A tryptophan on one of the target's helices lay at the heart of this site, touching both helices of a 67-residue minibinder and the loop that followed them. The target was a putative TetR family transcriptional regulator from Gordonia. No experiments were used; all structures and binding effects were computational predictions.

Target sequence: MRYRGQVTRRDEVLDAAIRALGEHGLYGLTHRKVDRAAGLPEGTTSNYFRTRAKLLTGAVDHLVATEFDVWNQGGAAELTTADDLVELATRFVEWALTEGRTRSVARIALLEAAITEPDVAEVLRAARRQVEVKAAELCSPLGLDSTGTAVLLDATDSITFRQLAIPAPDFGPRAYFERLIGALTTGG

Starting binder: MALTEEEQQRREMSREFREAKKELKRLQAQPPSAENEKQIKETKKEILFLAWTGQRFGIPLNPDDND

Co-folded model of the target and the binder:
């Protein structure tokens, strides 16, 4: 039995909050709906997160938490060609739309919440800065500057969110990134 | 406790990461060859994808994870 890695009651609430966000957007994030989604007695979520603002902040912290920095374990590729970056971006979007769908929808909902919730915005801002550092490490050998890297990150999220909300049957993330990354690597 | 579909998919990504790291070690222990170097490159690209995607979605990819 691996009880040392067992999810805490607080973590169960937050996992359920992410699932509720992924299923129903911000309208899914109420204390009652989270308790129900977690299979917990009514009142459990409010015991850990007394207000909706605290629940939102806890959910975004939980969503962006990384307990282990896999970049420092070694073994990952360094990108050597623009096509390697195209492949990575394409696979990321395809995963985000399929296996990662629940978390992708939760991310959209939390971005919306951040417009009016400064604590949510601060968590997302800090997470974005970490992503930018890692993206710059991957992309600078290919000639992308910090602006080009930010464009790529923003475009990746944009086409993912658009496809979730307004699916197009001819969605082609590879062709999209071939054009975008081609432009970013030739024009700086 | 029964796993949700989302929890099953998170566990699958973690398992794929561990298997890719194991495969890389196996390939690196083999004699050099053009085919071996190609397979090493492809395995490293898989590791990069899993690491990037796991970090972007807050999915822990711990090699010590027991599944």
């Amino acid at each position: 039995m691996r009880y040392r890695g067992q999810v805490t009651r607080r973590d169960e609430v937050l996992d359920a909050a992410i699932r509720a966000l992924g299923e129903h957007g911000l309208y899914g994030l109420t204390h009652r709906k989270v308790d129900r989604a977690a299979g917990l007695p009514e009142g459990t979520t409010s015991n850990y997160f007394r207000t909706r603002a605290k629940l939102l902040t806890g959910a975004v912290d939980h969503l962006v938490a990384t307990e282990f920095d896999v970049w420092n374990q070694g073994g990952a590729a360094e990108l050597t060609t623009a096509d390697d970056l195209v492949e990575l971006a394409t696979r990321f979007v395809e995963w985000a739309l399929t296996e990662g769908r629940t978390r992708s929808v939760a991310r959209i909902a939390l971005l919306e919440a951040a417009i009016t919730e400064p604590d949510v915005a601060e968590v997302l801002r800090a997470a974005r800065r970490q992503v930018e550092v890692k993206a710059a490490e991957l992309c600078s050998p290919l000639g992308l500057d910090s602006t080009g890297t930010a464009v790529l990150l923003d475009a990746t999220d944009s086409i993912t969110f658009r496809q979730l909300a307004i699916p197009a049957p001819d969605f082609g993330p590879r062709a999209y990134f071939e054009r975008l990354i081609g432009a970013l690597t030739t024009g700086g | 406790m029964a796993l949700t579909e989302e929890e099953q998919q998170r566990r699958e990504m973690s398992r794929e990461f561990r298997e890719a790291k194991k495969e890389l070690k196996r390939l690196q222990a083999q004699p050099p060859s053009a085919e071996n170097e190609k397979q090493i490159k492809e395995t490293k690209k898989e590791i990069l994808f899993l690491a990037w995607t796991g970090q972007r979605f807050g999915i822990p990819l711990n090699p010590d994870d027991n599944d």

That tryptophan, target W95, met binder M13, F49, T53, F57 and I59. Nearby, binder L48 and W52 lay against a largely nonpolar patch around target W71, L88 and L138. Each design was built on the current lead, initially the starting binder, and its substitutions were kept only if predicted binding improved.

## Design 1: A51Q/N66D

Versus the starting binder, A51Q/N66D was predicted to bind far worse. Binder A51, in helix 2, had rested on target V70, while N66, in the C-terminal loop, grazed target R2. The variant could not be placed reliably, so its contacts offered no explanation.

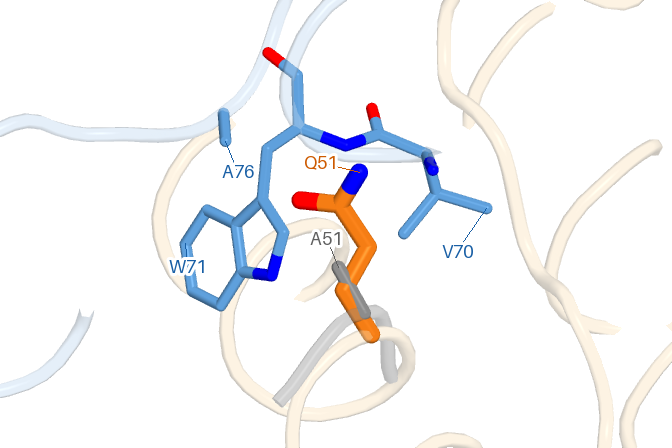
A51Q overlaid on the earlier pose near target V70, W71 and A76, with the old side chain gray, the new one orange and target residues blue. These views use one predicted model apiece and draw its polar contacts as dashes; the text goes by what most predictions agree on, which may be fewer bonds.

## Design 2: E6V/R11Q/A51L/W52M

With E6V/R11Q/A51L/W52M in place, the modelled binder underperformed the current lead. In helix 1, V6 reached target D15 and R103, and Q11 removed a positive charge near target R2. In helix 2, L51 added target W71, but M52 kept only target W71 and L138 from the tryptophan's broad pocket. Underfilling that pocket may have outweighed the gains.

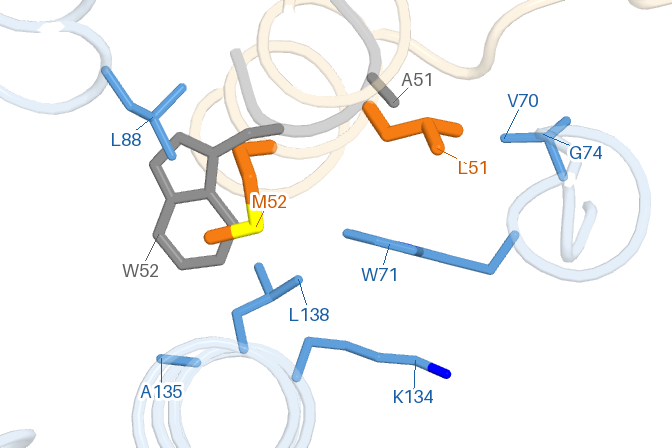
W52M and A51L with target V70, W71, L88 and L138.

## Design 3: E6F/R10Y

Predicted affinity for E6F/R10Y went up, and this design became the current lead. In helix 1, E6 had only brushed target T102 and R103, whereas F6 lay against both and against target D15, I18 and R19. Binder Y10 met target Y3 and removed a like charge near target R103. Added burial and reduced repulsion could both have helped.

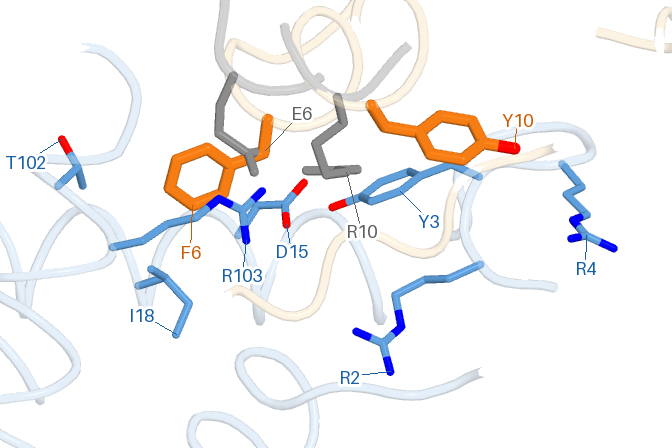
E6F and R10Y, with the old binder overlaid on the new pose, near target Y3, D15, I18, T102 and R103.

## Design 4: A51Q/N66D

For A51Q/N66D on the new lead, predicted binding stayed about the same, so neither substitution was kept. Binder Q51 hydrogen-bonded to the backbone of target V70 and G74, while D66 made no lasting contact. The new bonds may only have repaid the cost of taking an amide out of water. The contrast with design 1 showed how much a prediction could depend on the surrounding sequence.

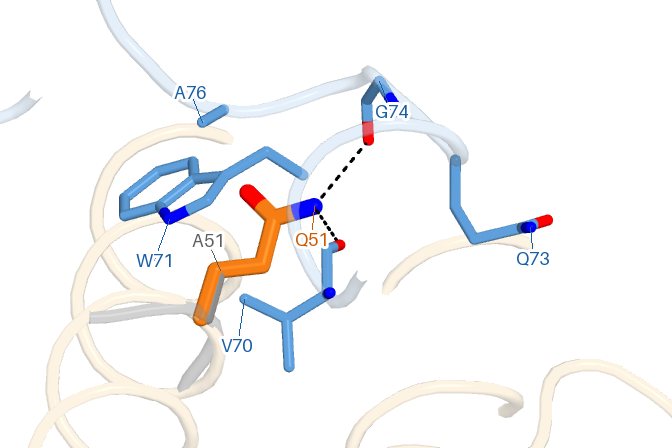
A51Q with target V70, W71 and G74.

## Design 5: L3S/N66D

L3S/N66D was predicted to make the binder neither tighter nor looser. Position 3, early in helix 1, had no stable target partner as leucine or serine, and position 66 merely skimmed target R4 either way. There was probably little to gain or lose.

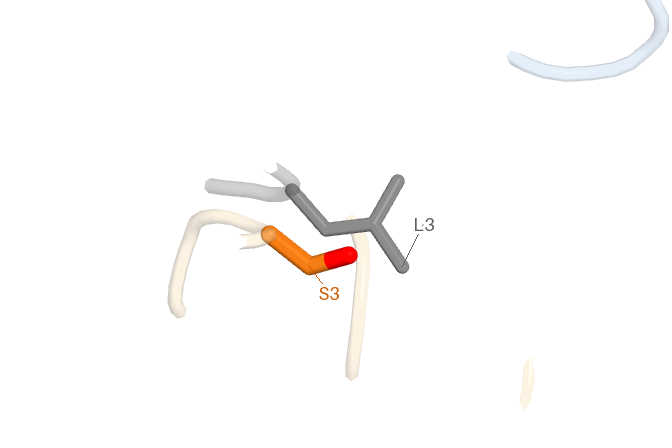
L3S, with no target residue near enough to draw.

## Design 6: W52F/N66D

Computed against the current lead, W52F/N66D was negative for binding. Binder F52 retained target W71, F92 and V131 but lost target L88, K134, A135, L138 and L153. The smaller ring apparently could not span the pocket, and a new salt bridge from binder D66 to target R4 did not compensate.

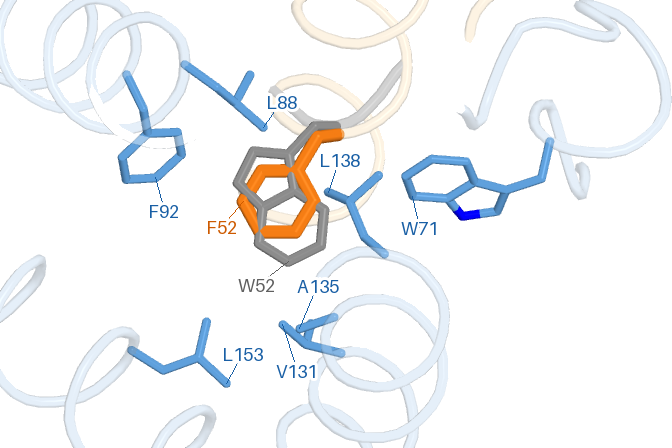
W52F with target W71, L88, F92, V131 and L138.

## Design 7: W52F/F57M

Versus the current lead, W52F/F57M was expected to bind far worse. Binder F52 touched only target W71, L88 and F92. At the end of helix 2, M57 preserved most of the phenylalanine's contacts but lost target A96. Giving up aromatic surface at both positions may have compounded the damage.

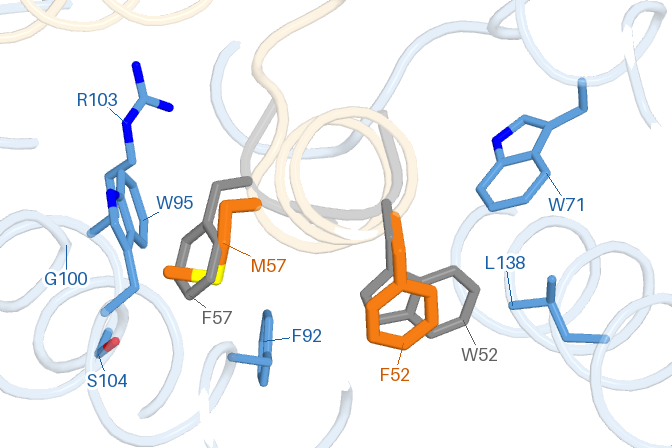
F57M and W52F with target W71, F92, W95 and R103.

## Design 8: F17L/K44R/W52H/L61K

With F17L/K44R/W52H/L61K in place, predicted binding fell far short of the current lead, and no dependable pose emerged. Binder F17 and L61 had lain by target V70, and K44 had paired with target E78. A smaller, polar histidine in the greasy pocket around position 52 was a plausible cause, though not an isolated one.

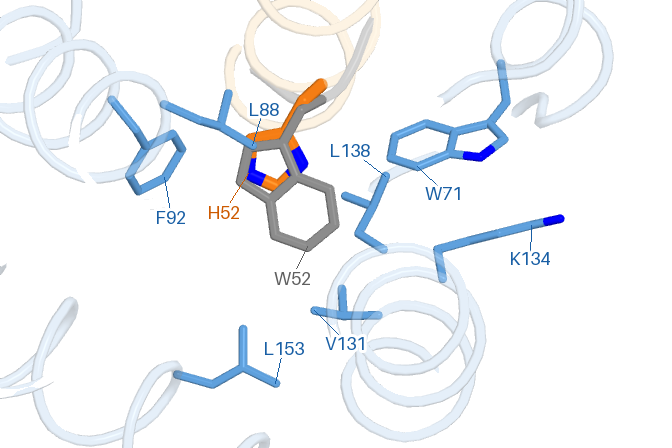
W52H overlaid on the earlier pose among target W71, L88, F92 and L138.

## Design 9: R11W/M13V/R56H/L61W

Predicted affinity for R11W/M13V/R56H/L61W dropped sharply, leaving the pose uncertain. Binder R56, in helix 2, had stretched along target F92 and V131 and formed a salt bridge with target D157. Histidine, shorter and mostly neutral, probably could not do both. Shortening binder M13 against target W95, or adding bulk at the marginal positions 11 and 61, may also have hurt.

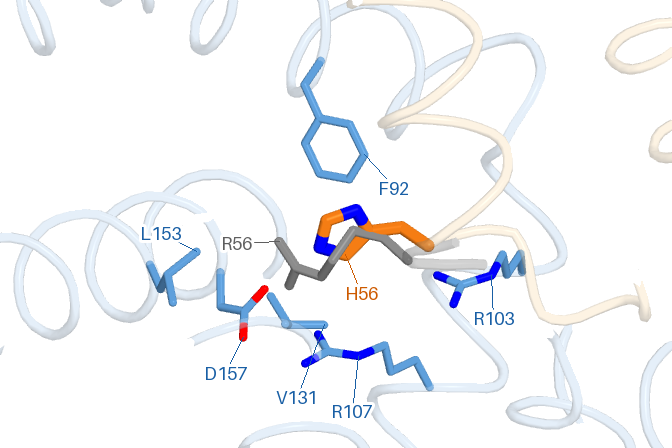
R56H with target F92, R107, V131 and D157.

## Design 10: M1E/R56Q/L61N/N62S

For M1E/R56Q/L61N/N62S, computed binding deteriorated greatly, again without a trustworthy pose. In the binder's loops, M1 had been free of the target, L61 had grazed target V70, and N62 had leaned on target R4. Glutamine at position 56 lacked the charge to pair with target D157, a suspect shared with design 9, although both designs also altered L61.

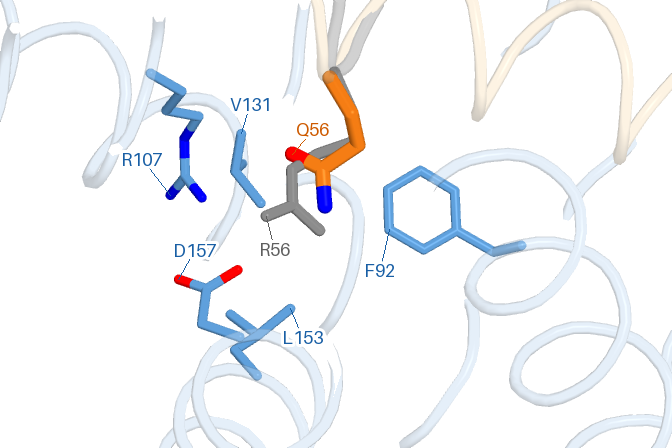
R56Q with target F92, V131, L153 and D157.

## Design 11: Y10E/L48K

Y10E/L48K was predicted to make a much looser binder, with no well-defined placement. Binder L48, in helix 2, had nestled among target W71, L79, L88 and L138, where burying a charged lysine would likely be costly. Y10E also removed the ring that had met target Y3.

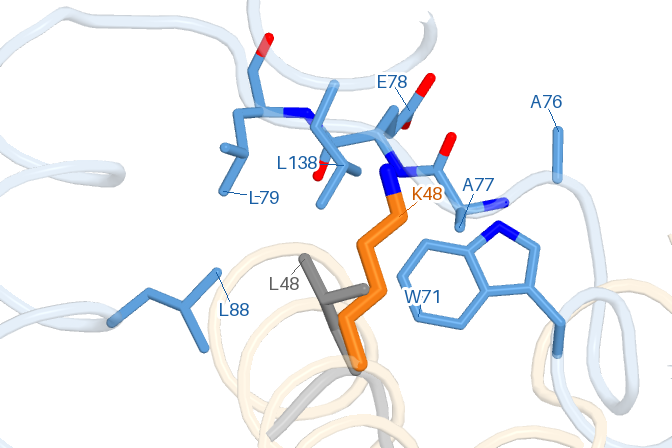
L48K overlaid on the earlier pose among target W71, L79, L88 and L138.

## Design 12: L3S/Y10R/A51Q/P60M

The computed effect of L3S/Y10R/A51Q/P60M was positive for binding, and this design became the current lead. In the loop after helix 2, P60 had scarcely reached target R2, while the longer, flexible M60 settled against target M1, Y3 and F68. Binder Q51 hydrogen-bonded to the backbone of target V70, and S3 and the restored R10 had no steady partners. The new loop packing was a plausible source of the gain, but P60M was not tested alone.

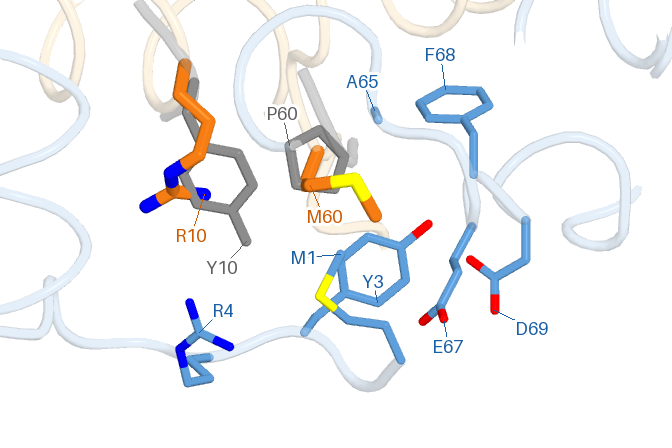
P60M and Y10R with target M1, Y3 and F68.

## Design 13: F6I/L24F/L61I/P63I

Versus the current lead, F6I/L24F/L61I/P63I was modelled to bind far worse. In helix 1, I6 lost target R19 and T102, and F24 found no partner. In the loop, I61 stayed on target V70, but I63 traded target Y3 and Q73 for D69, and binder M60 left target F68. Losses in both regions may have added up.

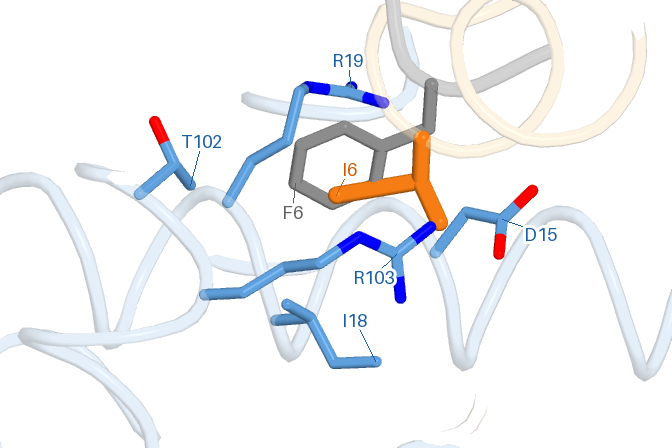
F6I with target D15, I18, R19, T102 and R103.

## Design 14: L24M/Q55M/F57M/I59A

With L24M/Q55M/F57M/I59A in place, the binder was predicted to trail the current lead by a wide margin, and its pose shifted. Binder M55 lost the glutamine's hydrogen bond to target W71, and M57 lost target F92, A96 and S104. Loop residue A59 moved from target W95 and R103 to A65, while M24 stayed unengaged. Together these changes probably loosened the end of helix 2.

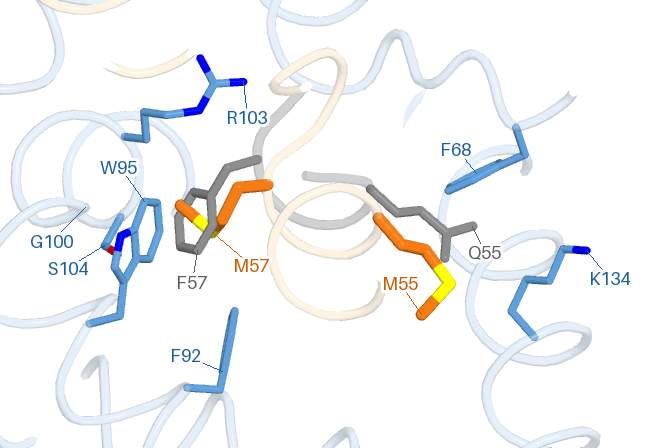
F57M and Q55M with target F68, F92, W95, R103 and K134.

## Design 15: S3G/F6E

Predicted affinity for S3G/F6E went down. Binder E6 gained a salt bridge to target R19 but gave up packing against target I18, T102 and R103, while G3 made only glancing contact. This suggested that the patch, despite its charges, preferred a broad ring to an ion pair.

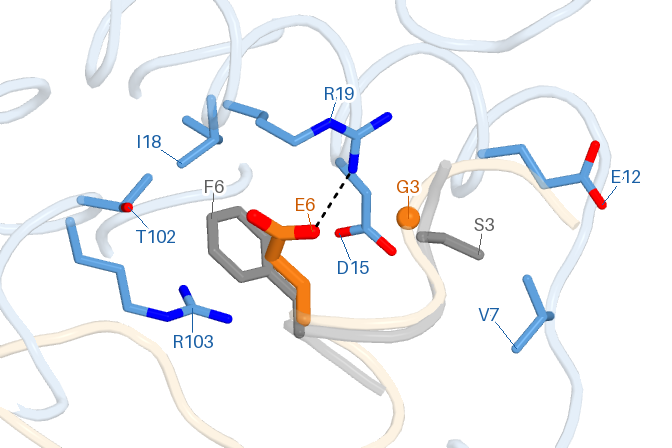
F6E and S3G with target D15, I18, R19 and R103.

## Design 16: F49N/D67Q

For F49N/D67Q, modelled binding deteriorated severely, and no reliable pose remained. Binder F49, in helix 2, had covered target L88, R91 and W95, whereas the terminal D67 only skirted target G5. Replacing the ring with a small polar amide was the likelier cause.

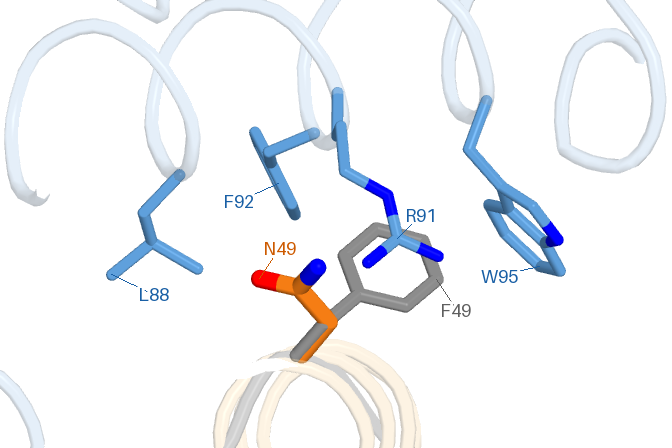
F49N overlaid on the earlier pose near target L88, R91, F92 and W95.

## Design 17: E5Y/W52M

E5Y/W52M was expected to give a far looser binder than the current lead. Position 5, in helix 1, remained on the fringe near target R19 and T102. Binder M52 held only target K134 and L138, while binder L48 lost target W71 and Q51 lost its bond to target V70. The tryptophan may therefore have both filled its pocket and positioned its neighbours.

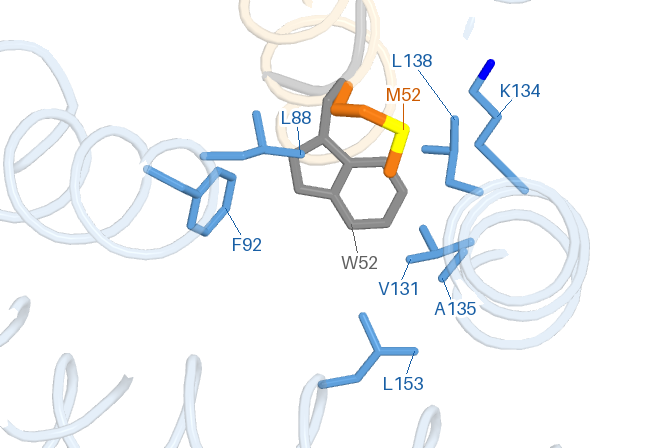
W52M with target L88, F92, K134 and L138.

## The final lead

Design 12 was the best overall, carrying L3S/E6F/A51Q/P60M relative to the start. It was predicted to bind far better than the starting binder, with a confidently modelled interface.

Final binder: MASTEFEQQRREMSREFREAKKELKRLQAQPPSAENEKQIKETKKEILFLQWTGQRFGIMLNPDDND

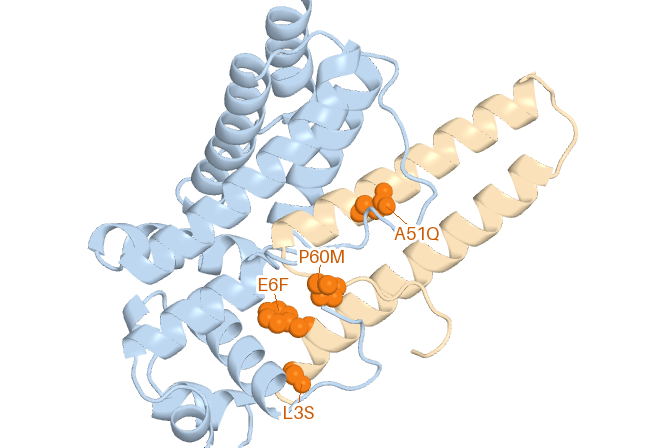
The final complex, with the target pale blue, the binder pale orange and side chains that differ from the start as orange spheres.

The predictions favored a large hydrophobic face on binder helix 2: W52 in the pocket lined by target W71, L88, F92 and L138, L48 beside it, and F49 and F57 against target W95. They also favored keeping binder Q55 bonded to target W71 and binder R56 paired with target D157. Beyond this core, the improved designs placed an aromatic ring at binder position 6, against target I18 and R103, and later a methionine at position 60, against target Y3 and F68.

Every design combined substitutions, so these preferences remained inferences, with W52 the best supported. The predictions argued against smaller side chains at binder position 52, charged or polar ones at 48 and 49, removing the charge at 56, and giving up the rings at 6 and 57. New salt bridges at the rim did not make up for lost packing.